# Substitutions at a nanobody interface with a STAS domain-containing protein

Target, a STAS domain-containing protein: MSDSESSICLHPNGYIEVIFRGVVRSSRLAELIEEAQRLSEKYSSINVLIDGRNGATSRTARSFSTMMRMGRFPNVTQLIILTTDDPARIDAIRGPGVVTSILTSALGFRPIYTSDEAEARRLAAKK

Starting nanobody: QVQLQESGGGLVQAGGSLRLSCAASGSISNIRVMGWYRQAPGKQRELVAAITSDGFTVYANSVKGRFTISRDNAANTVYLQMNSLKPEDTAVYYCNVMQMVLPRRRQGYWGQGTQVTVSS

In silico complex, binder last:
Amino acid sequence: MSDSESSICLHPNGYIEVIFRGVVRSSRLAELIEEAQRLSEKYSSINVLIDGRNGATSRTARSFSTMMRMGRFPNVTQLIILTTDDPARIDAIRGPGVVTSILTSALGFRPIYTSDEAEARRLAAKK
Amino acid sequence: QVQLQESGGGLVQAGGSLRLSCAASGSISNIRVMGWYRQAPGKQRELVAAITSDGFTVYANSVKGRFTISRDNAANTVYLQMNSLKPEDTAVYYCNVMQMVLPRRRQGYWGQGTQVTVSS
């Protein structure tokens, strides 16, 4: 599964939806960051849902430095991380993606983690 | 506002070791990330290793298993232990610090750089 299948959009319910597929390399990460910034700048406050059930960012210094250089999200209020509840798949794909680790440890977000898709979408749609 | 004092660079033979240090002083509250970048002549500056205040670390693939980053939070000092050095590690090494000054507002600081030269 190619990281080109990862996507980002403004969801009809008023949040940014990021879907990771496969191992997201730093070049694809930069594209997703740019689009997240473009989508979020239209709002004074917006939530982001990251669906990481079937993908994650690569754990490399290049991905870390990309996020540190480019990752400015002043209008993002809440970050929701949708994960898998399968313990074997959690270990294989959930290991801290560099993006989620940077967002929490470096940039000070306090994301909500859930494996319940309906809950994740409800939380993301909250104003 | 934040001053950085780097030390530990120099000339070493291949296979040798060096330990870089970078102490932060001044207005040092809420330093979230400390790390090391390097730049060889004709190349872009690249991240070597970084460590967050809660201990998350990342390394360039070219240095994994040979370099270790560590942090003394009480001294506001970051260290890079560099073992099994190779000529391709030759570069100017820069300390980098990221401070959160307001919610999600960040400010970065760079050291002056210290030369590491690894002879064959």
């Amino acid at each position: 599964m190619s990281d080109s299948e990862s996507s980002i959009c403004l969801h009809p319910n008023g949040y940014i939806e990021v879907i990771f597929r496969g191992v997201v390399r730093s070049s694809r990460l930069a594209e997703l960051i740019e689009e997240a910034q473009r989508l979020s700048e239209k709002y004074s406050s917006i939530n982001v849902l990251i669906d990481g059930r079937n993908g994650a960012t690569s754990r490399t210094a290049r991905s870390f430095s990309t996020m540190m250089r480019m990752g400015r999200f002043p209008n993002v209020t809440q970050l929701i991380i949708l994960t898998t509840d399968d313990p074997a798949r959690i270990d294989a794909i959930r290991g801290p993606g560099v993006v989620t680790s940077i967002l929490t440890s470096a940039l000070g977000f306090r994301p909500i983690y859930t494996s319940d898709e309906a809950e994740a979408r409800r939380l993301a749609a909250k104003k | 506002q934040v001053q950085l004092q780097e030390s530990g660079g120099g000339l070493v033979q291949a296979g040798g070791s060096l330990r870089l240090s970078c102490a932060a002083s001044g207005s040092i509250s809420n330093i979230r990330v400390m790390g090391w970048y390097r730049q060889a002549p004709g190349k872009q500056r690249e991240l070597v290793a970084a460590i967050t205040s809660d201990g998350f670390t990342v390394y360039a693939n070219s240095v994994k298993g040979r370099f270790t980053i560590s942090r003394d939070n009480a001294a506001n000092t970051v260290y890079l232990q560099m073992n099994s050095l190779k000529p391709e590690d030759t570069a100017v090494y820069y300390c980098n610090v990221m401070q959160m000054v307001l919610p999600r507002r960040r400010q970065g600081y760079w050291g002056q750089g210290t030369q590491v030269t690894v002879s064959s």

The site comprises a helical surface of the target, including Ala61, Phe64, Met68, Ser101 and Ser105 to Leu107, and adjoining loops that carry Gly71 to Pro74 and Phe109. In the starting design, CDR1, CDR2 and framework Leu47 cover the helices, while CDR3 reaches toward the loops. All structures and binding outcomes described here are computed predictions, not measurements.

Residues belong to the binder unless assigned to the target, and numbering runs sequentially along each chain, not by an antibody scheme. Each mutant is made from and compared with the template, the best design up to that point.

## CDR3 and the target loops

Arg106Asn replaces an arginine that hydrogen-bonds to the backbone of target Met68 and Gly71, rests against target Leu107 and lies near the like charge of target Arg72. The mutant is far less likely to bind, by the model, and has no reliable bound pose. In this version of the loop, losing the arginine's anchoring bonds apparently outweighs any relief of charge repulsion.

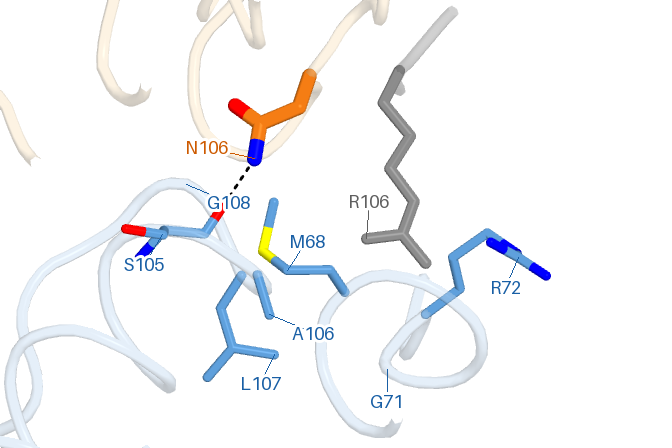
Arg106Asn near target Met68, Gly71, Arg72 and Leu107, with the old side chain gray, the new one orange and target residues blue. Throughout, dashed lines are the polar contacts of just the one model drawn; the discussion ignores those that don't recur across predictions.

Val101Ile/Leu102Arg/Arg104Gly/Arg106Asn combines that substitution with three neighbors. Val101 and Leu102 make no steady target contact, while Arg104 lies against target Phe109. This mutant is expected to be a stronger binder and becomes the template. Gly104 forms backbone-to-backbone hydrogen bonds with target Phe73 and Leu107; Asn106 contacts that leucine and Arg102 grazes it. Glycine may let the main chain approach closely enough to provide a new anchor, making Arg106 dispensable, although its effect is not isolated.

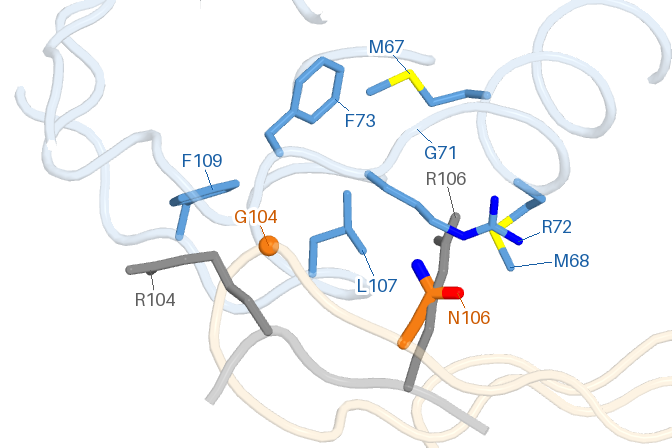
Arg106Asn and Arg104Gly with target Met68, Phe73, Leu107 and Phe109.

## The helical face and its borders

Val33Tyr/Ala50Val/Thr57Asp/Val58Lys alters the residues around target Phe64, which Val33, Ala50 and Val58 all touch. Val33 also meets target Met68 and Ala106, Val58 meets target Thr60 and Ala61, and Thr57 brushes target Arg59. The set is expected to reduce affinity sharply, and no dependable complex is predicted. Larger side chains and new charges probably disrupt a closely fitted nonpolar patch.

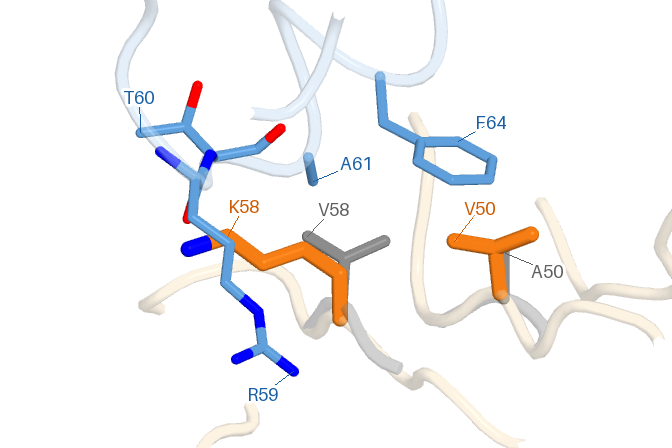
Val58Lys and Ala50Val, overlaid on the template's pose, beside target Thr60, Ala61 and Phe64.

Arg32Phe/Phe56Tyr/Met98Ile/Met100Gly spans all three CDRs. Arg32 bonds to the backbone of target Ser105 and touches target Ala106, and Phe56 contacts target Arg59, Phe64, Pro96 and Ser101. Met98 lies on target Met68 and Ala106, and Met100 on target Leu107. A much weaker binder is expected, with no well-defined pose. Phenylalanine cannot supply the arginine's side-chain hydrogen bond, which is one plausible cause among several.

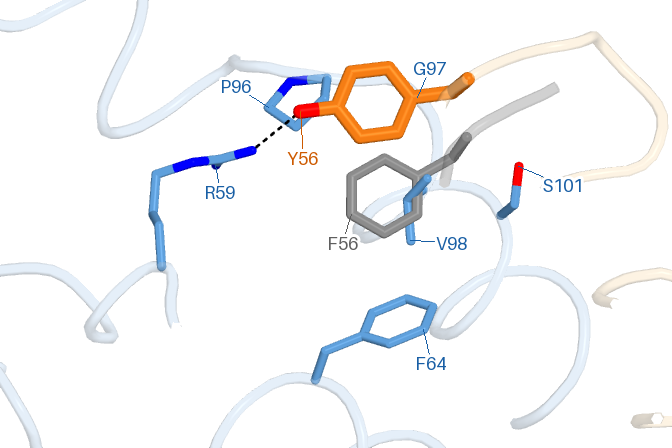
Phe56Tyr with target Arg59, Phe64, Pro96 and Ser101.

Ala50Gly/Val58Ile/Met100Phe/Gly104Asn changes two contacts with target Phe64, the methionine on target Leu107 and the backbone-bonded glycine. By the model, binding is far less likely, and the pose shifts. Ile58 still reaches target Phe64 and Phe100 covers target Leu107 and Gly108, but Gly50 only skims the target. Asn104 meets target Pro74 without the former backbone bonds, and Arg32 loses its bond to target Ser105. The new packing evidently fails to offset these losses.

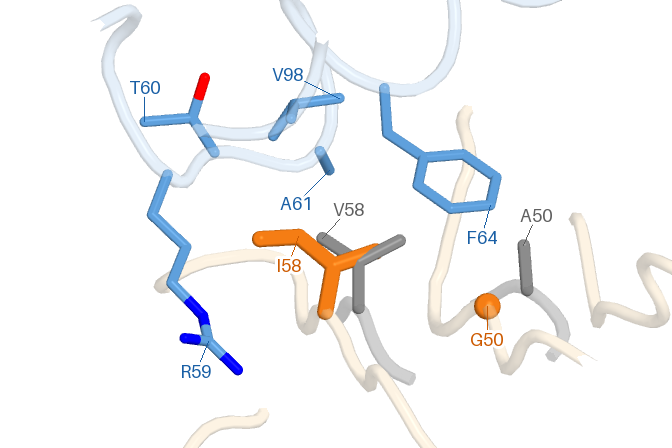
Val58Ile and Ala50Gly near target Arg59, Thr60, Ala61 and Phe64.

Phe56Thr/Val58Tyr/Tyr59Phe/Arg102Met replaces two residues bordering target Phe64, along with Tyr59 and Arg102, which lightly touch target Ala61 and Leu107, respectively. The substitutions are expected to reduce affinity greatly, and the binder cannot be placed with confidence. Removing a ring at position 56 while adding one at 58 may spoil the fit of CDR2 against the helices.

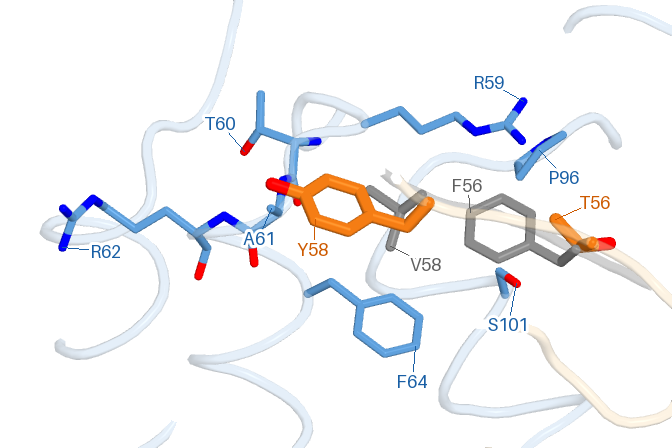
Val58Tyr and Phe56Thr, superimposed on the template's pose, with target Ala61, Phe64, Pro96 and Ser101.

## CDR1, CDR3 and the rim of the site

Arg105Val exchanges a CDR3 arginine that has no stable target contact. Predicted affinity is essentially unchanged, and the template is retained. Val105 settles against target Pro74, and Arg102 gains a hydrogen bond to that proline's backbone. Meanwhile Phe56 loses target Arg59 and Met98 loses target Ala106, so gains and losses may cancel.

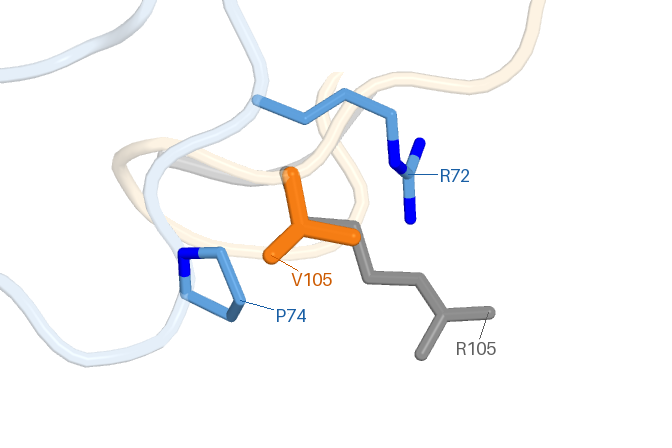
Arg105Val beside target Arg72 and Pro74.

Arg32Leu/Val33Glu changes the CDR1 pair that bonds to target Ser105 and covers target Phe64, Met68 and Ala106. This mutant is expected to be a far weaker binder, and no reliable pose emerges. Leucine has no side-chain hydrogen-bond donor, and glutamate would bring a charge onto a nonpolar surface; either could be responsible.

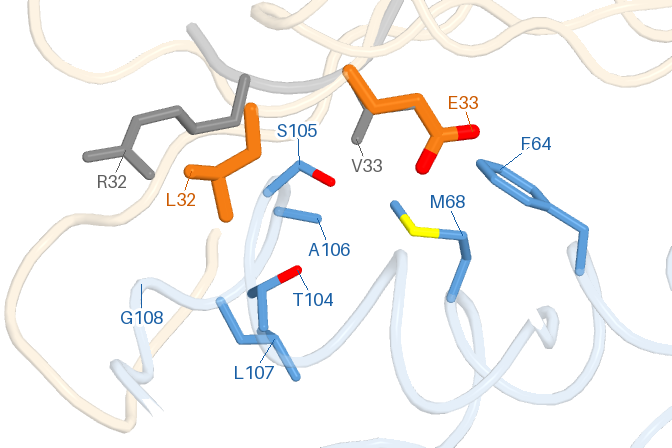
Val33Glu and Arg32Leu, overlaid on the template's pose, near target Phe64, Met68, Ser105 and Ala106.

Pro103Ile replaces the proline lying against target Gly108 and Phe109. The model makes binding much less likely and finds no convincing complex. Since isoleucine is also hydrophobic, the result suggests a role for the proline's ring, which restricts the backbone and may position neighboring Gly104 for its hydrogen bonds.

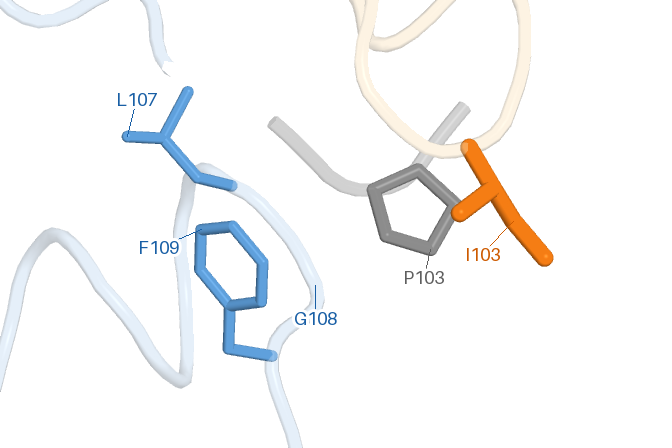
Pro103Ile, placed on the template's pose, with target Leu107, Gly108 and Phe109.

Phe56Tyr/Met100Gly adds a hydroxyl to the ring contacting target Arg59, Phe64, Pro96 and Ser101, and removes a side chain from target Leu107. The pair is expected to enhance affinity and is carried forward. Tyr56 keeps target Phe64 and Ser101, while Gly100 makes no steady contact. Arg32 now lies against target Leu107 and bonds to its backbone instead of that of target Ser105, perhaps using room left by the methionine. Val33 loses target Met68, Met98 loses target Ala106, and Arg105 comes close to target Arg72. Both substitutions were in the earlier mutant containing Arg32Phe/Met98Ile, which implicates one or both of those in its poor result.

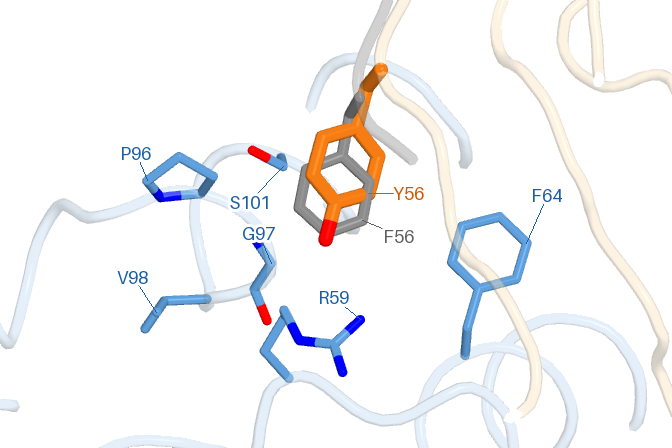
Phe56Tyr among target Arg59, Phe64, Val98 and Ser101.

Val33Asn/Val58Asn replaces two valines that flank target Phe64 and also touch target Ala106 and Ala61, respectively. A much weaker binder is expected, and its placement is uncertain. Asparagine is close to valine in size, so polarity is the likely problem: its amide is costly to bury without hydrogen-bond partners.

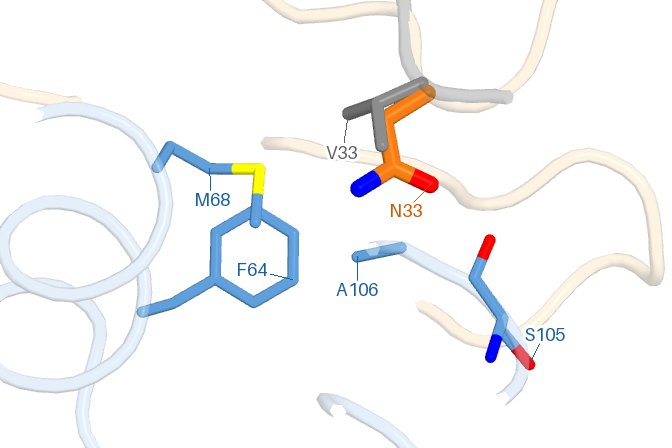
Val33Asn, overlaid on the template's pose, with target Phe64, Met68 and Ala106.

Arg105Val is applied to the current template, in which Arg105 sits near target Arg72. The mutant is more likely to bind, by the model, and becomes the template. Val105 again contacts target Pro74, while Arg102 both rests on that proline and bonds to its backbone. The earlier neutral result may differ because the substitution now relieves a repulsion between positive charges and costs no packing elsewhere.

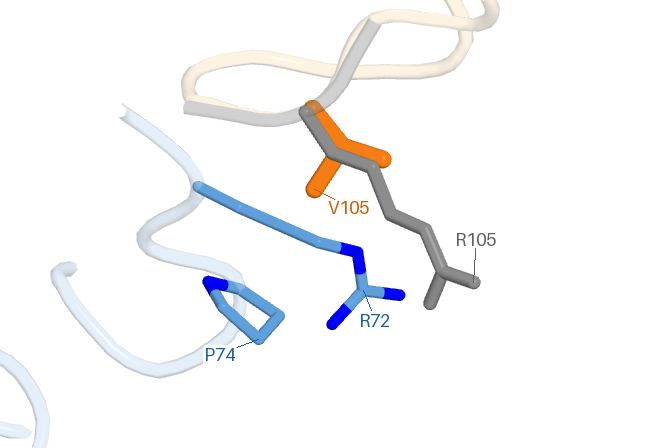
Arg105Val with target Arg72 and Pro74.

## Hydrogen bonds and neighboring packing

Ala50Gly/Tyr56Phe/Tyr59Leu/Gly104Asp alters two contacts with target Phe64, a marginal contact with target Ala61 and the glycine paired with target Phe73 and Leu107. The combination is expected to reduce affinity markedly, leaving no trustworthy pose. Aspartate may fit poorly where the backbones meet, and Gly50 offers less packing surface, but their effects cannot be separated from the others.

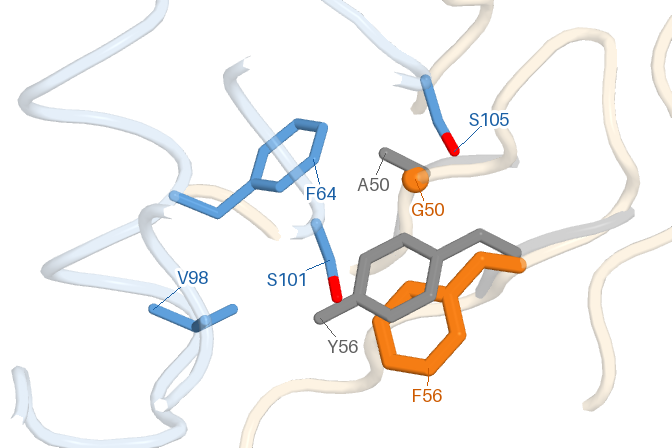
Tyr56Phe and Ala50Gly, superimposed on the template's pose, near target Phe64, Val98 and Ser101.

Val33Glu/Asp54Glu/Gly104Asn/Asn106Arg changes the valine on target Phe64 and Ala106 together with three hydrogen-bonding residues. Asp54 bonds to target Ser105, Gly104 to target Phe73 and Leu107, and Asn106 to the backbone of target Ala106. The mutant is far less likely to bind, by the model, and lacks a settled pose. Glu33 and Asn104 each appeared in an earlier unfavorable mutant, making them suspects without establishing either as the cause.

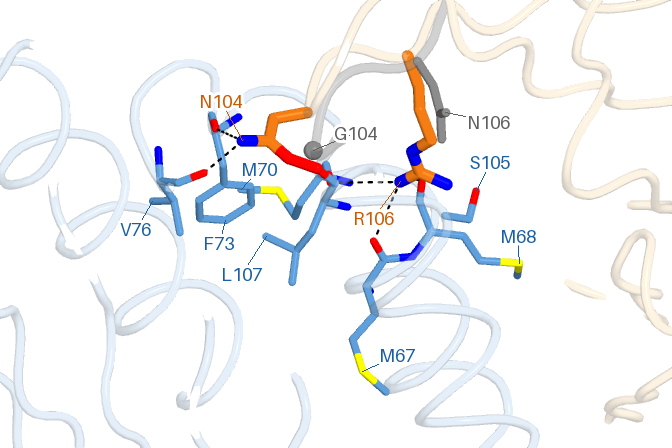
Gly104Asn and Asn106Arg with target Met68, Phe73 and Leu107.

Val33Ile/Asp54Thr slightly enlarges the side chain on target Phe64 and Ala106 and replaces the aspartate bonded to target Ser105. This mutant is expected to be a much weaker binder. Ile33 adds contact with target Met68, but Thr54 scarcely reaches target Ser105. Framework Tyr37 also loses target Ser65, and Arg102 loses its bond to target Pro74. The missing hydrogen bonds probably matter more than the added packing.

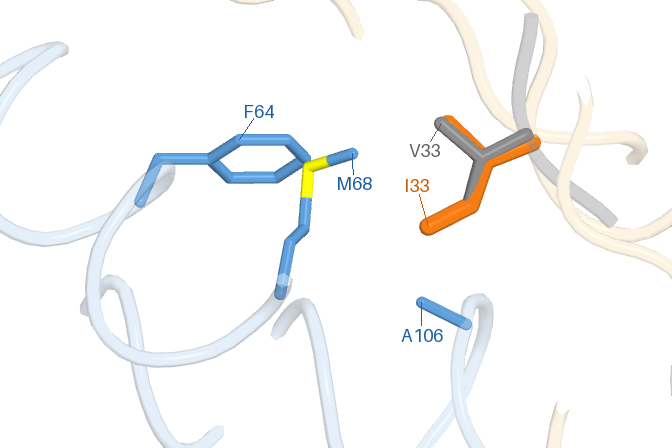
Val33Ile beside target Phe64, Met68 and Ala106.

Arg32Met replaces the arginine that lies along target Ala106 and Leu107 and bonds to the latter's backbone. It is expected to reduce affinity severely, with no confident placement of the binder. Methionine retains a long, flexible chain but lacks the guanidinium group, suggesting that nonpolar contact alone is insufficient here.

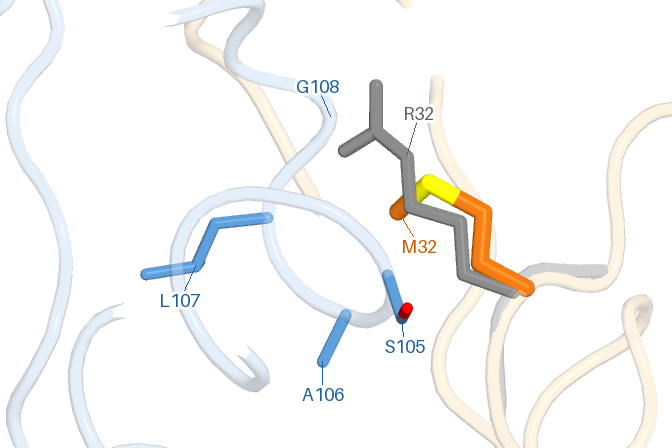
Arg32Met, placed on the template's pose, near target Ser105, Ala106 and Leu107.

Thr52Val/Tyr59Ile/Gly104Ser/Asn106Ser changes Thr52 on target Ser105, Tyr59 at the edge of target Ala61, and two CDR3 residues bonded to the target backbone. Binding is much less likely, by the model. Ser104 preserves the backbone pairing and adds a bond to target Phe73, and Val52 gains target Phe64 and Ala106. Asp54 gains a bond to target Ser101. However, Ser106 only grazes target Ala106, and packing is lost between Arg32 and target Leu107, Tyr56 and target Phe64, and Met98 and target Met68. These mixed changes do not readily explain so large a decline.

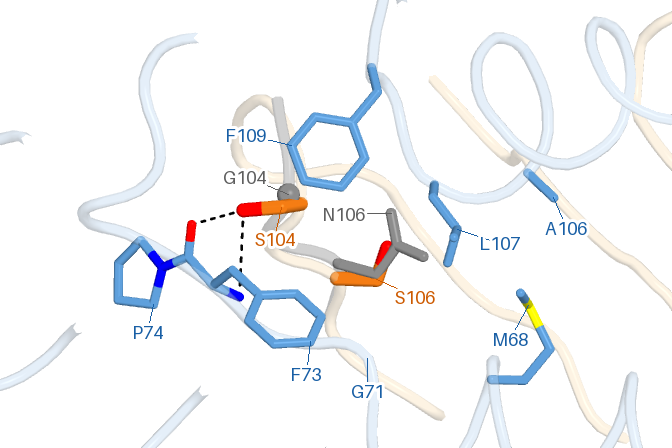
Gly104Ser and Asn106Ser with target Phe73, Ala106, Leu107 and Phe109.

Arg32Tyr/Tyr56Asn/Pro103Met/Gly104Val replaces both residues bonded to target Leu107, the ring on target Phe64 and Ser101, and the proline on target Phe109. A far weaker binder is expected, and no credible complex is predicted. Single substitutions at positions 32 and 103 were already damaging, so several losses may contribute.

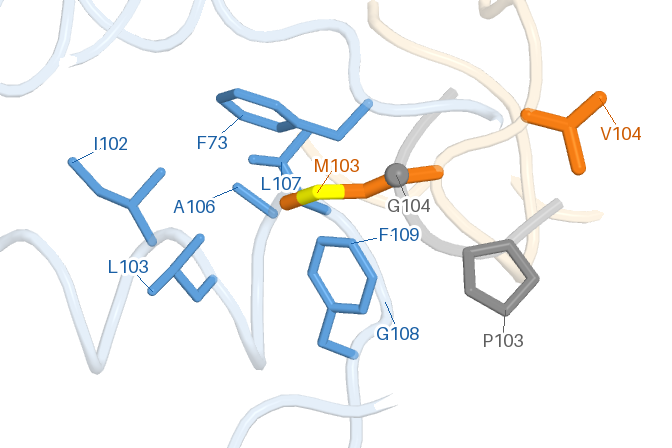
Pro103Met and Gly104Val, overlaid on the template's pose, near target Phe73, Leu107 and Phe109.

## The interface as a whole

The best design carries Phe56Tyr/Met100Gly/Val101Ile/Leu102Arg/Arg104Gly/Arg105Val/Arg106Asn. It is expected to be a much stronger binder than the starting nanobody, and its interface is predicted with confidence.

Final sequence: QVQLQESGGGLVQAGGSLRLSCAASGSISNIRVMGWYRQAPGKQRELVAAITSDGYTVYANSVKGRFTISRDNAANTVYLQMNSLKPEDTAVYYCNVMQGIRPGVNQGYWGQGTQVTVSS

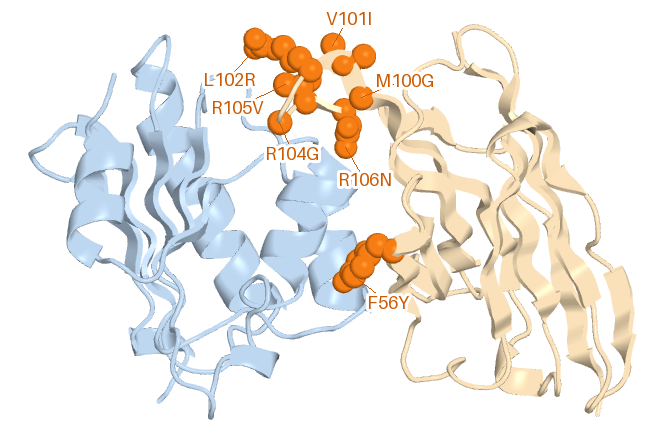
The final complex, with the target pale blue, the binder pale orange and side chains that differ from the start as orange spheres.

On the helical face, the predictions favor compact nonpolar residues around target Phe64: Val33, Ala50 and Val58, supported by Leu47 and an aromatic Tyr56, with Met98 on target Met68. Beside this patch they favor hydrogen-bonding side chains, namely Arg32 for the backbone of target Leu107 and Asp54 for target Ser105.

In CDR3, they favor Pro103 against target Phe109, followed by Gly104 pairing with the backbone of target Phe73 and Leu107. Arg102 and an uncharged Val105 engage target Pro74. Context matters here: Asn106 is favored only with the remodeled loop, and Val105 only after Phe56Tyr/Met100Gly.

The predictions argue most directly against nonpolar replacements for Arg32 and against exchanging Pro103 for isoleucine. Combined mutants also caution against polar, charged or bulky residues at positions 33 and 58, and against adding a side chain at 104. Positive charge at position 105 is best avoided when it lies near target Arg72, as is extra packing gained at the expense of established hydrogen bonds.